Q: The target is a Mov34/MPN/PAD-1 family protein from Alicyclobacillus herbarius: MSSESPVWWNPRVEKECMRWADACLPNEAFGWIYATNHDKAVFSPFPVTATPYGFTVNPQDLVDWAYKSDGLGRVLATFHTHPLSGASFSTSDLTLAAWAEWHVLFVRAGDEWDVRFGRSIKTTKAASKR

The starting minibinder is: MREREREEKKAQALFLLRLLLASIKNYPITREVFLRILRYIRRVARRFGIRDVEEKVDERLDSATDDEERKEVIRELIREILER

A: Every structure and binding outcome here is a prediction, with no measurement behind it.

Q: Do the binder mutations p.Glu8Val, p.Ile37Phe and p.Arg43Lys leave binding unchanged?

A: No, predicted binding goes down. Val8 rests against target Arg74, Phe37 reaches target Pro59, and Lys43 keeps the salt bridge to target Asp70. However, the binder's loop residue Tyr27 loses its hydrogen bonds to target Thr49 and Thr56, which may outweigh the added packing.

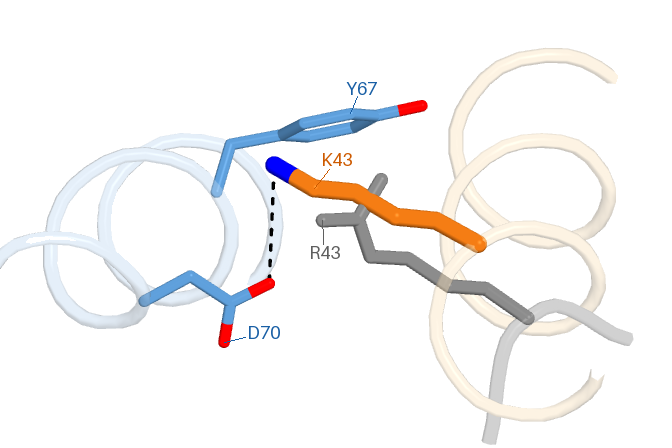
Binder p.Arg43Lys beside target Tyr67 and Asp70, with the old side chain gray, the new one orange and target residues blue. Here and below, any dashes link polar atoms that lie close in one sampled model; the discussion ignores those that don't recur across predictions.

Q: Does the mutant with p.Leu14Phe, p.Phe15Tyr and p.Leu20Lys bind less well than the baseline?

A: Yes, far less well in the prediction, with no reliable placement on the target. In the baseline's first helix, Leu14 makes no lasting contact, Phe15 meets target Thr78 and Trp99, and Leu20 covers target Pro59 and Leu62. A charge on that nonpolar patch is a plausible cause, though it is not isolated.

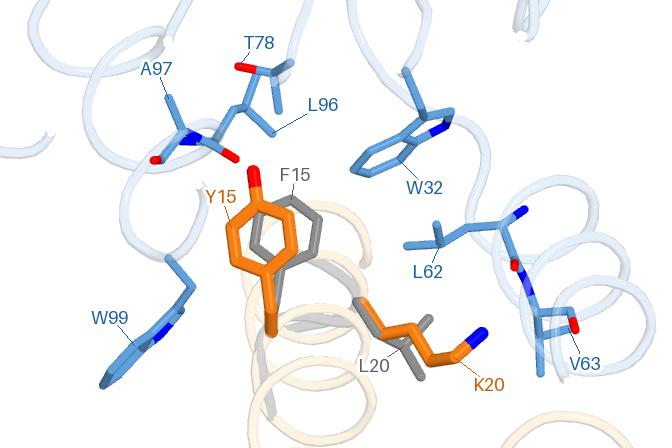
Binder p.Phe15Tyr and p.Leu20Lys, laid onto the baseline pose, near target Leu62, Val63, Thr78 and Trp99.

Q: In what direction, if any, would p.Glu8Asp, p.Lys9Arg and p.Leu16Trp move binding?

A: Downward, as modelled. Asp8 forms a salt bridge with target Arg74, while Arg9 finds no steady partner. Trp16 keeps leucine's contacts with target Trp65 and Ala66, adds Trp32 and Leu62, and hydrogen-bonds to Ser69. These gains do not explain the decline.

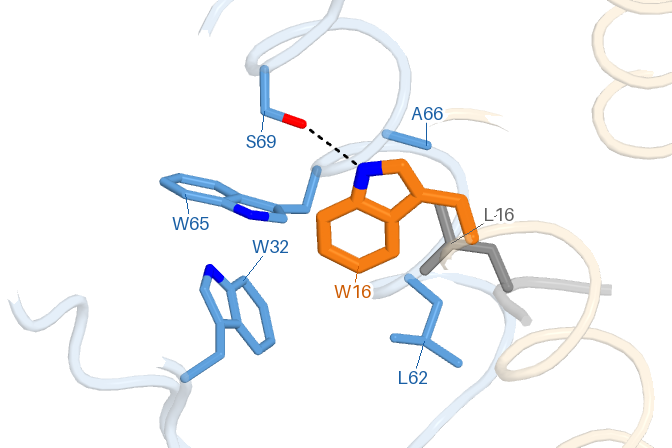
Binder p.Leu16Trp among target Trp32, Leu62, Trp65, Ala66 and Ser69.

Q: Does binding survive p.Lys9Asn, p.Leu19Met and p.Asn26His intact?

A: Yes, predicted binding is about the same. Binder position 9 stays peripheral, and His26 leans on target Thr56 as asparagine does. Flexible, nonpolar Met19 retains target Trp32 and Leu62 and extends to Phe30 and Leu96. With no clear gain, the starting design remains the baseline.

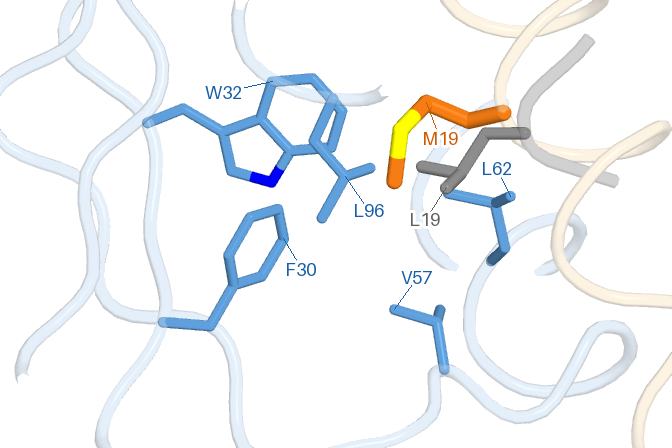
Binder p.Leu19Met near target Phe30, Trp32, Leu62 and Leu96.

Q: Do p.Leu16Tyr, p.Leu19Val and p.Leu20Ala leave binding unchanged?

A: No, computed binding drops sharply. Tyr16 adds hydrogen bonds to target Trp65 and Ser69, but Val19 loses target Trp32 and Ala20 only grazes target Leu62. Binder Leu20, Ile24 and Ile29 all cover target Pro59 in the baseline, and those contacts disappear. The smaller side chains probably leave this hydrophobic surface underfilled.

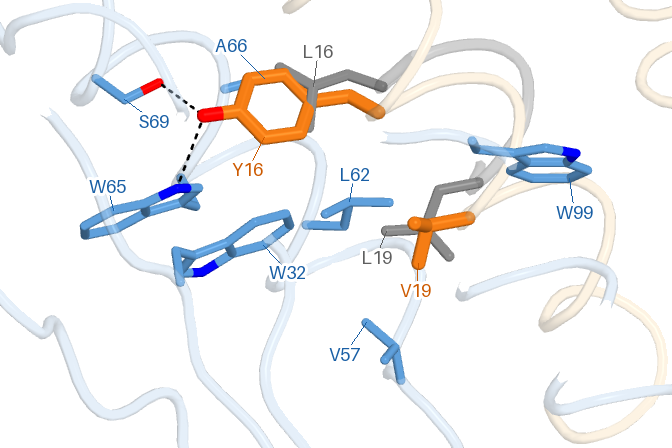
Binder p.Leu16Tyr and p.Leu19Val near target Trp32, Leu62, Trp65 and Ser69.

Q: Does the mutant with p.Glu8Ile, p.Leu14Gly and p.Phe15Ile bind less well than the baseline?

A: No, it is predicted to bind about as well, and the baseline stays. Ile8 lies against target Arg74, and binder position 14 has no steady contact to lose. Ile15 gives up target Thr78 but keeps Trp99, suggesting that an aromatic ring is dispensable here.

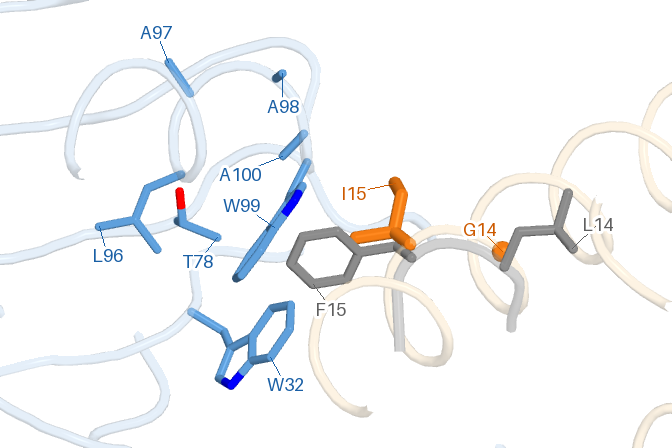
Binder p.Phe15Ile and p.Leu14Gly near target Trp32, Thr78 and Trp99.

Q: Which way, if any, would p.Tyr27Pro move binding?

A: Steeply downward in the model, which finds no dependable pose. From the binder's loop, Tyr27 hydrogen-bonds to target Thr49 and Thr56 and lies along Thr56 through Pro59. Proline has neither the hydroxyl nor the broad aromatic face, and it constrains the backbone. This lone mutation suggests that Tyr27 is an anchor.

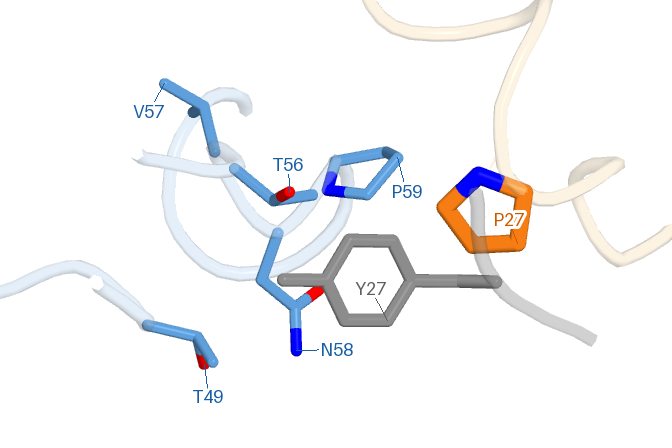
Binder p.Tyr27Pro beside target Thr49 and Thr56 through Pro59.

Q: Does binding survive p.Gln12Asn, p.Arg36Ser and p.Leu38Ala intact?

A: Yes, and predicted binding improves greatly, making this mutant the baseline. Gln12 hydrogen-bonds to target Ser69, whereas the shorter Asn12 bonds to the backbone of target Gly73 and Val75 and rests on Arg74. In the binder's second helix, Ser36 trades a salt bridge with target Asp64 for a hydrogen bond to Gln60, and position 38 stays out of contact. Securing the target's loop backbone may help, but no single mutation can take the credit.

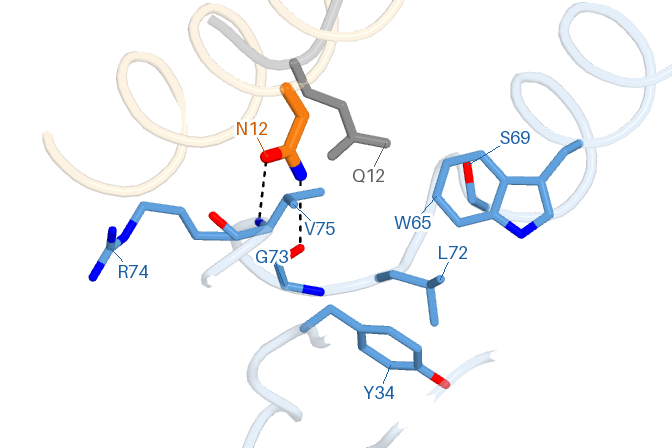
Binder p.Gln12Asn beside target Ser69, Gly73, Arg74 and Val75.

Q: Does p.Arg47Met leave binding unchanged?

A: Yes, essentially unchanged in the prediction, so it is not kept. Uncharged Met47 loses the salt bridge to target Asp70. Binder Arg43 still pairs with that aspartate, and a new salt bridge joins binder Arg4 to target Asp39; either may cushion the loss.

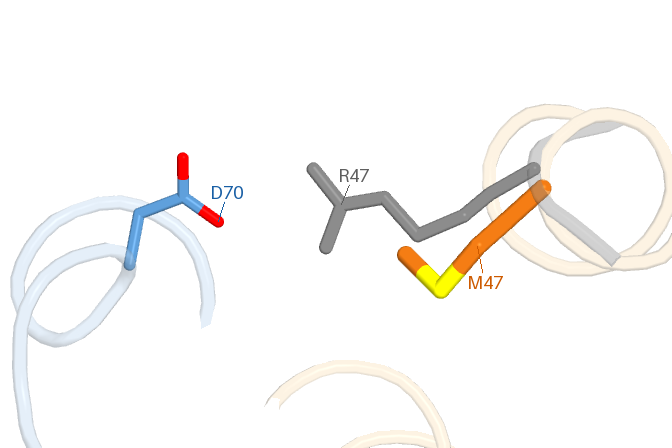
Binder p.Arg47Met near target Asp70.

Q: Does the mutant with p.Ala22Leu, p.Ile37Leu and p.Arg43Met bind less well than the baseline?

A: Yes, less well as computed. Leu37 sits more firmly on target Pro59 and Val63, but Leu22 loses alanine's contact with target Leu94. Met43 gives up the salt bridge to target Asp70 and only brushes Tyr67. Either loss could contribute.

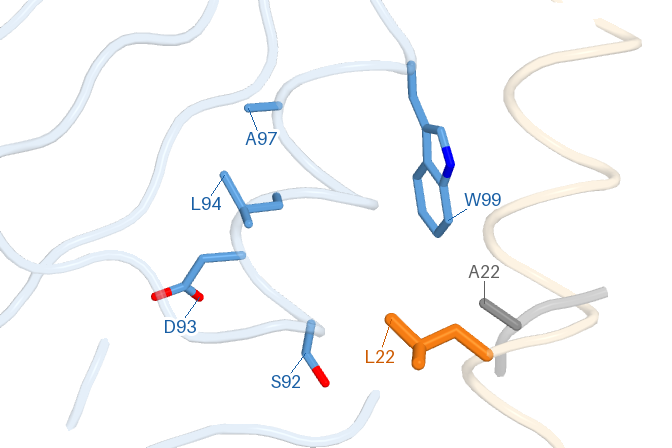
Binder p.Ala22Leu near target Leu94, Ala97 and Trp99.

Q: In what direction, if any, would p.Leu19Asn, p.Leu20His and p.Arg43Lys move binding?

A: Predicted binding stays put, as does the baseline. Asn19 loses target Phe30, Trp32 and Leu94 but hydrogen-bonds to the Ala98 backbone, perhaps compensating. His20 is bulky enough to cover target Leu62 and Val63. Lys43 keeps target Tyr67 without bridging to Asp70, so that salt bridge appears not to be essential.

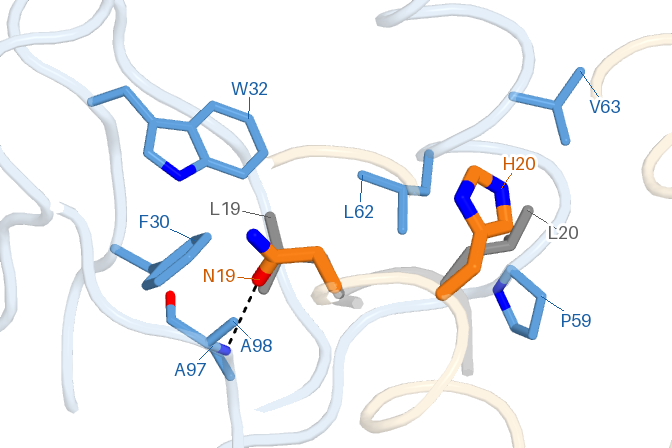
Binder p.Leu19Asn and p.Leu20His near target Trp32, Leu62, Val63 and Ala98.

Q: Does binding survive p.Leu20Ser, p.Ser23Ala and p.Arg43Gln intact?

A: No, predicted binding weakens greatly, and the pose becomes uncertain. In the baseline, binder Leu20 covers target Pro59, Leu62 and Val63, Ser23 nestles against target Val57 and Pro59, and Arg43 pairs with target Asp70. Small, polar Ser20 probably covers its patch poorly, though the other mutations may share the blame.

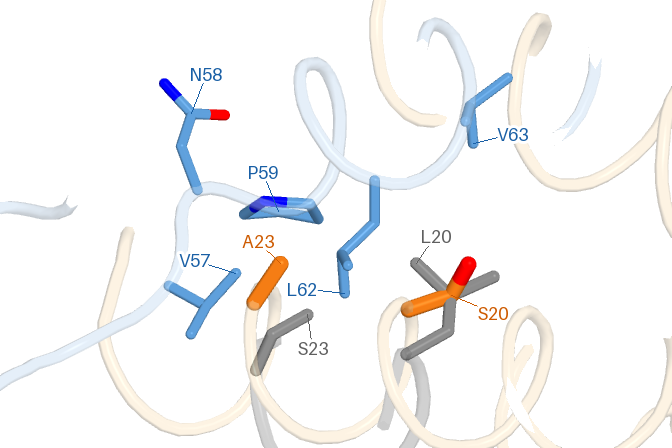
Binder p.Ser23Ala and p.Leu20Ser, laid onto the baseline pose, near target Val57, Pro59, Leu62 and Val63.

Q: Do p.Glu8Ser, p.Leu20Lys and p.Ala22Asn leave binding unchanged?

A: No, modelled binding falls steeply, with no trustworthy pose. The baseline's Glu8 and Ala22 touch target Arg74 and Leu94, respectively. Lys20 is shared with an earlier mutant that also lacks a clear pose, strengthening the suspicion that the patch around target Leu62 disfavors charge.

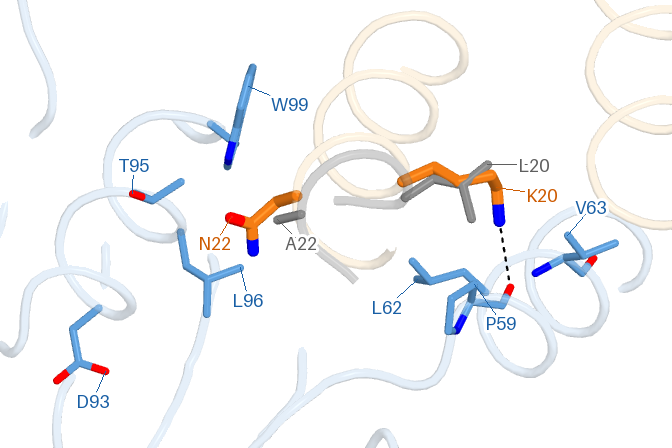
Binder p.Leu20Lys and p.Ala22Asn near target Pro59, Leu62, Val63 and Trp99.

Q: Does the mutant with p.Phe15His, p.Ile37Thr and p.Arg43Ser bind less well than the baseline?

A: Yes, it is expected to bind less well. His15 gains hydrogen bonds to target Trp32 and the Ala98 backbone but loses Val75, Thr78 and Ala100. Thr37 only skims target Val63, and short Ser43 loses target Tyr67 and Asp70. The new polar bonds apparently fail to repay the losses.

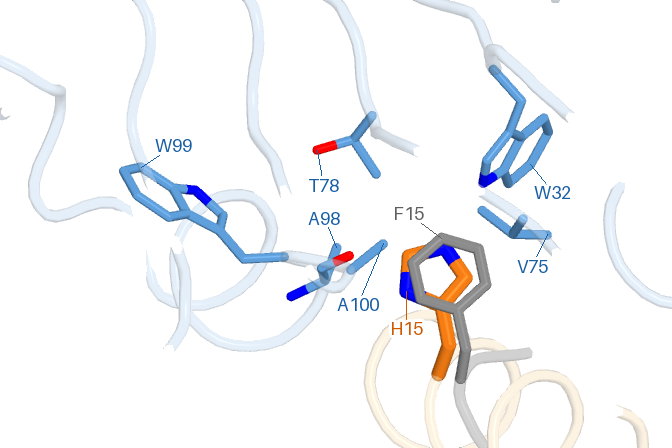
Binder p.Phe15His among target Trp32, Val75, Ala98, Trp99 and Ala100.

Q: In what direction, if any, would p.Leu20Ile move binding?

A: No clear direction is predicted, so leucine stays. Ile20 keeps target Leu62 while losing Pro59 and Val63. Similar hydrophobic bulk seems to suffice, even with different branching.

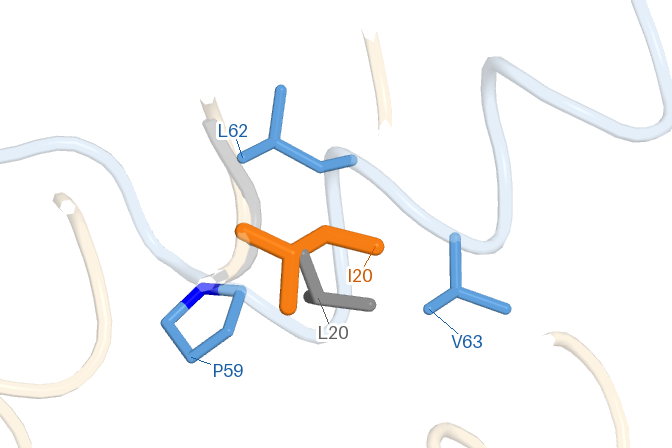
Binder p.Leu20Ile beside target Pro59, Leu62 and Val63.

Q: Does binding survive p.Arg18Val, p.Ile24Lys and p.Arg43Leu intact?

A: No, computed binding is much weaker, and no pose is convincing. The baseline's Arg18 hardly meets target Ala97, while its Ile24 rests on target Pro59. Lys24 would bring charge to that nonpolar ring, and Leu43 cannot pair with target Asp70. Their separate effects are unresolved.

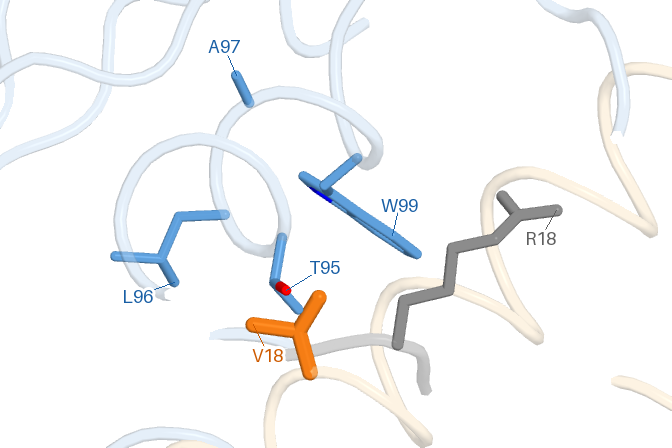
Binder p.Arg18Val near target Thr95, Leu96, Ala97 and Trp99.

Q: Does p.Phe15Ile on its own leave binding unchanged?

A: No, predicted binding goes up, and this mutant becomes the baseline. Ile15 keeps target Trp32, Val75 and Ala100 while releasing Thr78, Ala98 and Trp99. Reduced contact does not explain the gain, although a compact hydrophobic group may fit more comfortably. The earlier mutant containing Ile15 shows no gain, so the benefit may depend on the surrounding sequence.

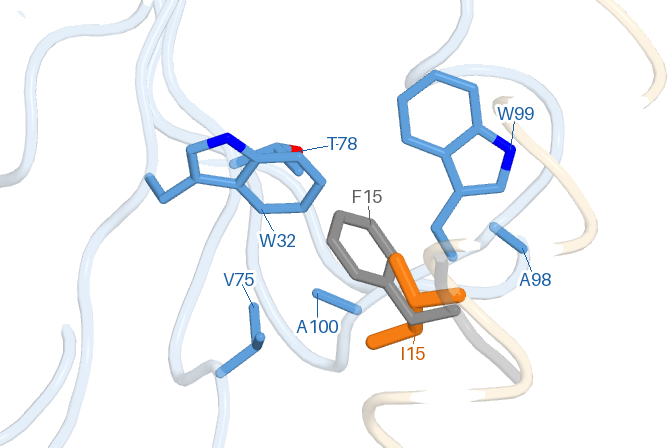
Binder p.Phe15Ile among target Trp32, Val75, Trp99 and Ala100.

Q: Which design is best overall?

A: This last mutant, which carries p.Gln12Asn, p.Phe15Ile, p.Arg36Ser and p.Leu38Ala. It is predicted to bind far better than the start, with a confidently modelled interface.

Its sequence is: MREREREEKKANALILLRLLLASIKNYPITREVFLSIARYIRRVARRFGIRDVEEKVDERLDSATDDEERKEVIRELIREILER

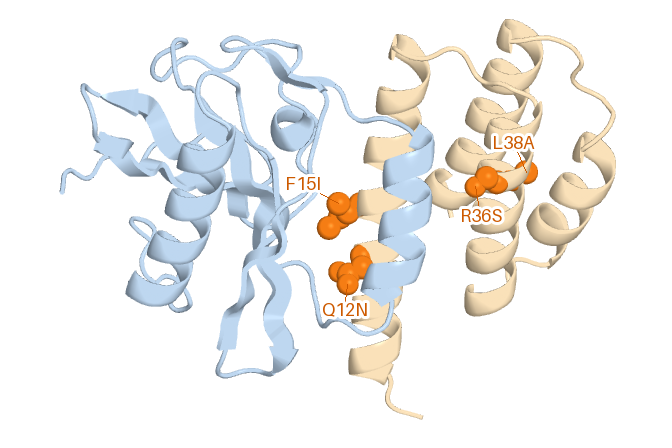
The final complex, with the target pale blue, the binder pale orange and side chains that differ from the start as orange spheres.

Q: What does this target want from a binder?

A: The predictions favor a largely hydrophobic first helix, with binder Ile15, Leu16, Leu19, Leu20 and Ile24 covering the surface around target Trp32, Pro59 and Leu62. Position 20 seems to need uncharged bulk, with leucine, isoleucine or histidine tolerated. Position 19 is more forgiving, accepting methionine or asparagine in combination with other mutations.

They also favor binder Tyr27 against target Thr49 and Thr56, and the combination of Asn12, Ser36 and Ala38, in which Asn12 grips the target's loop backbone. On the second helix, binder Tyr40 covers target Val63, Ala66 and Tyr67. A long, basic side chain at binder position 43 is the safest choice beside target Tyr67 and Asp70, while Arg47 is replaceable.

The clearest thing to avoid is proline at binder position 27. On evidence from combined mutations, the predictions also disfavor small residues at 20, lysine at 20 or 24, large aromatics at 16, and residues larger than alanine at 22.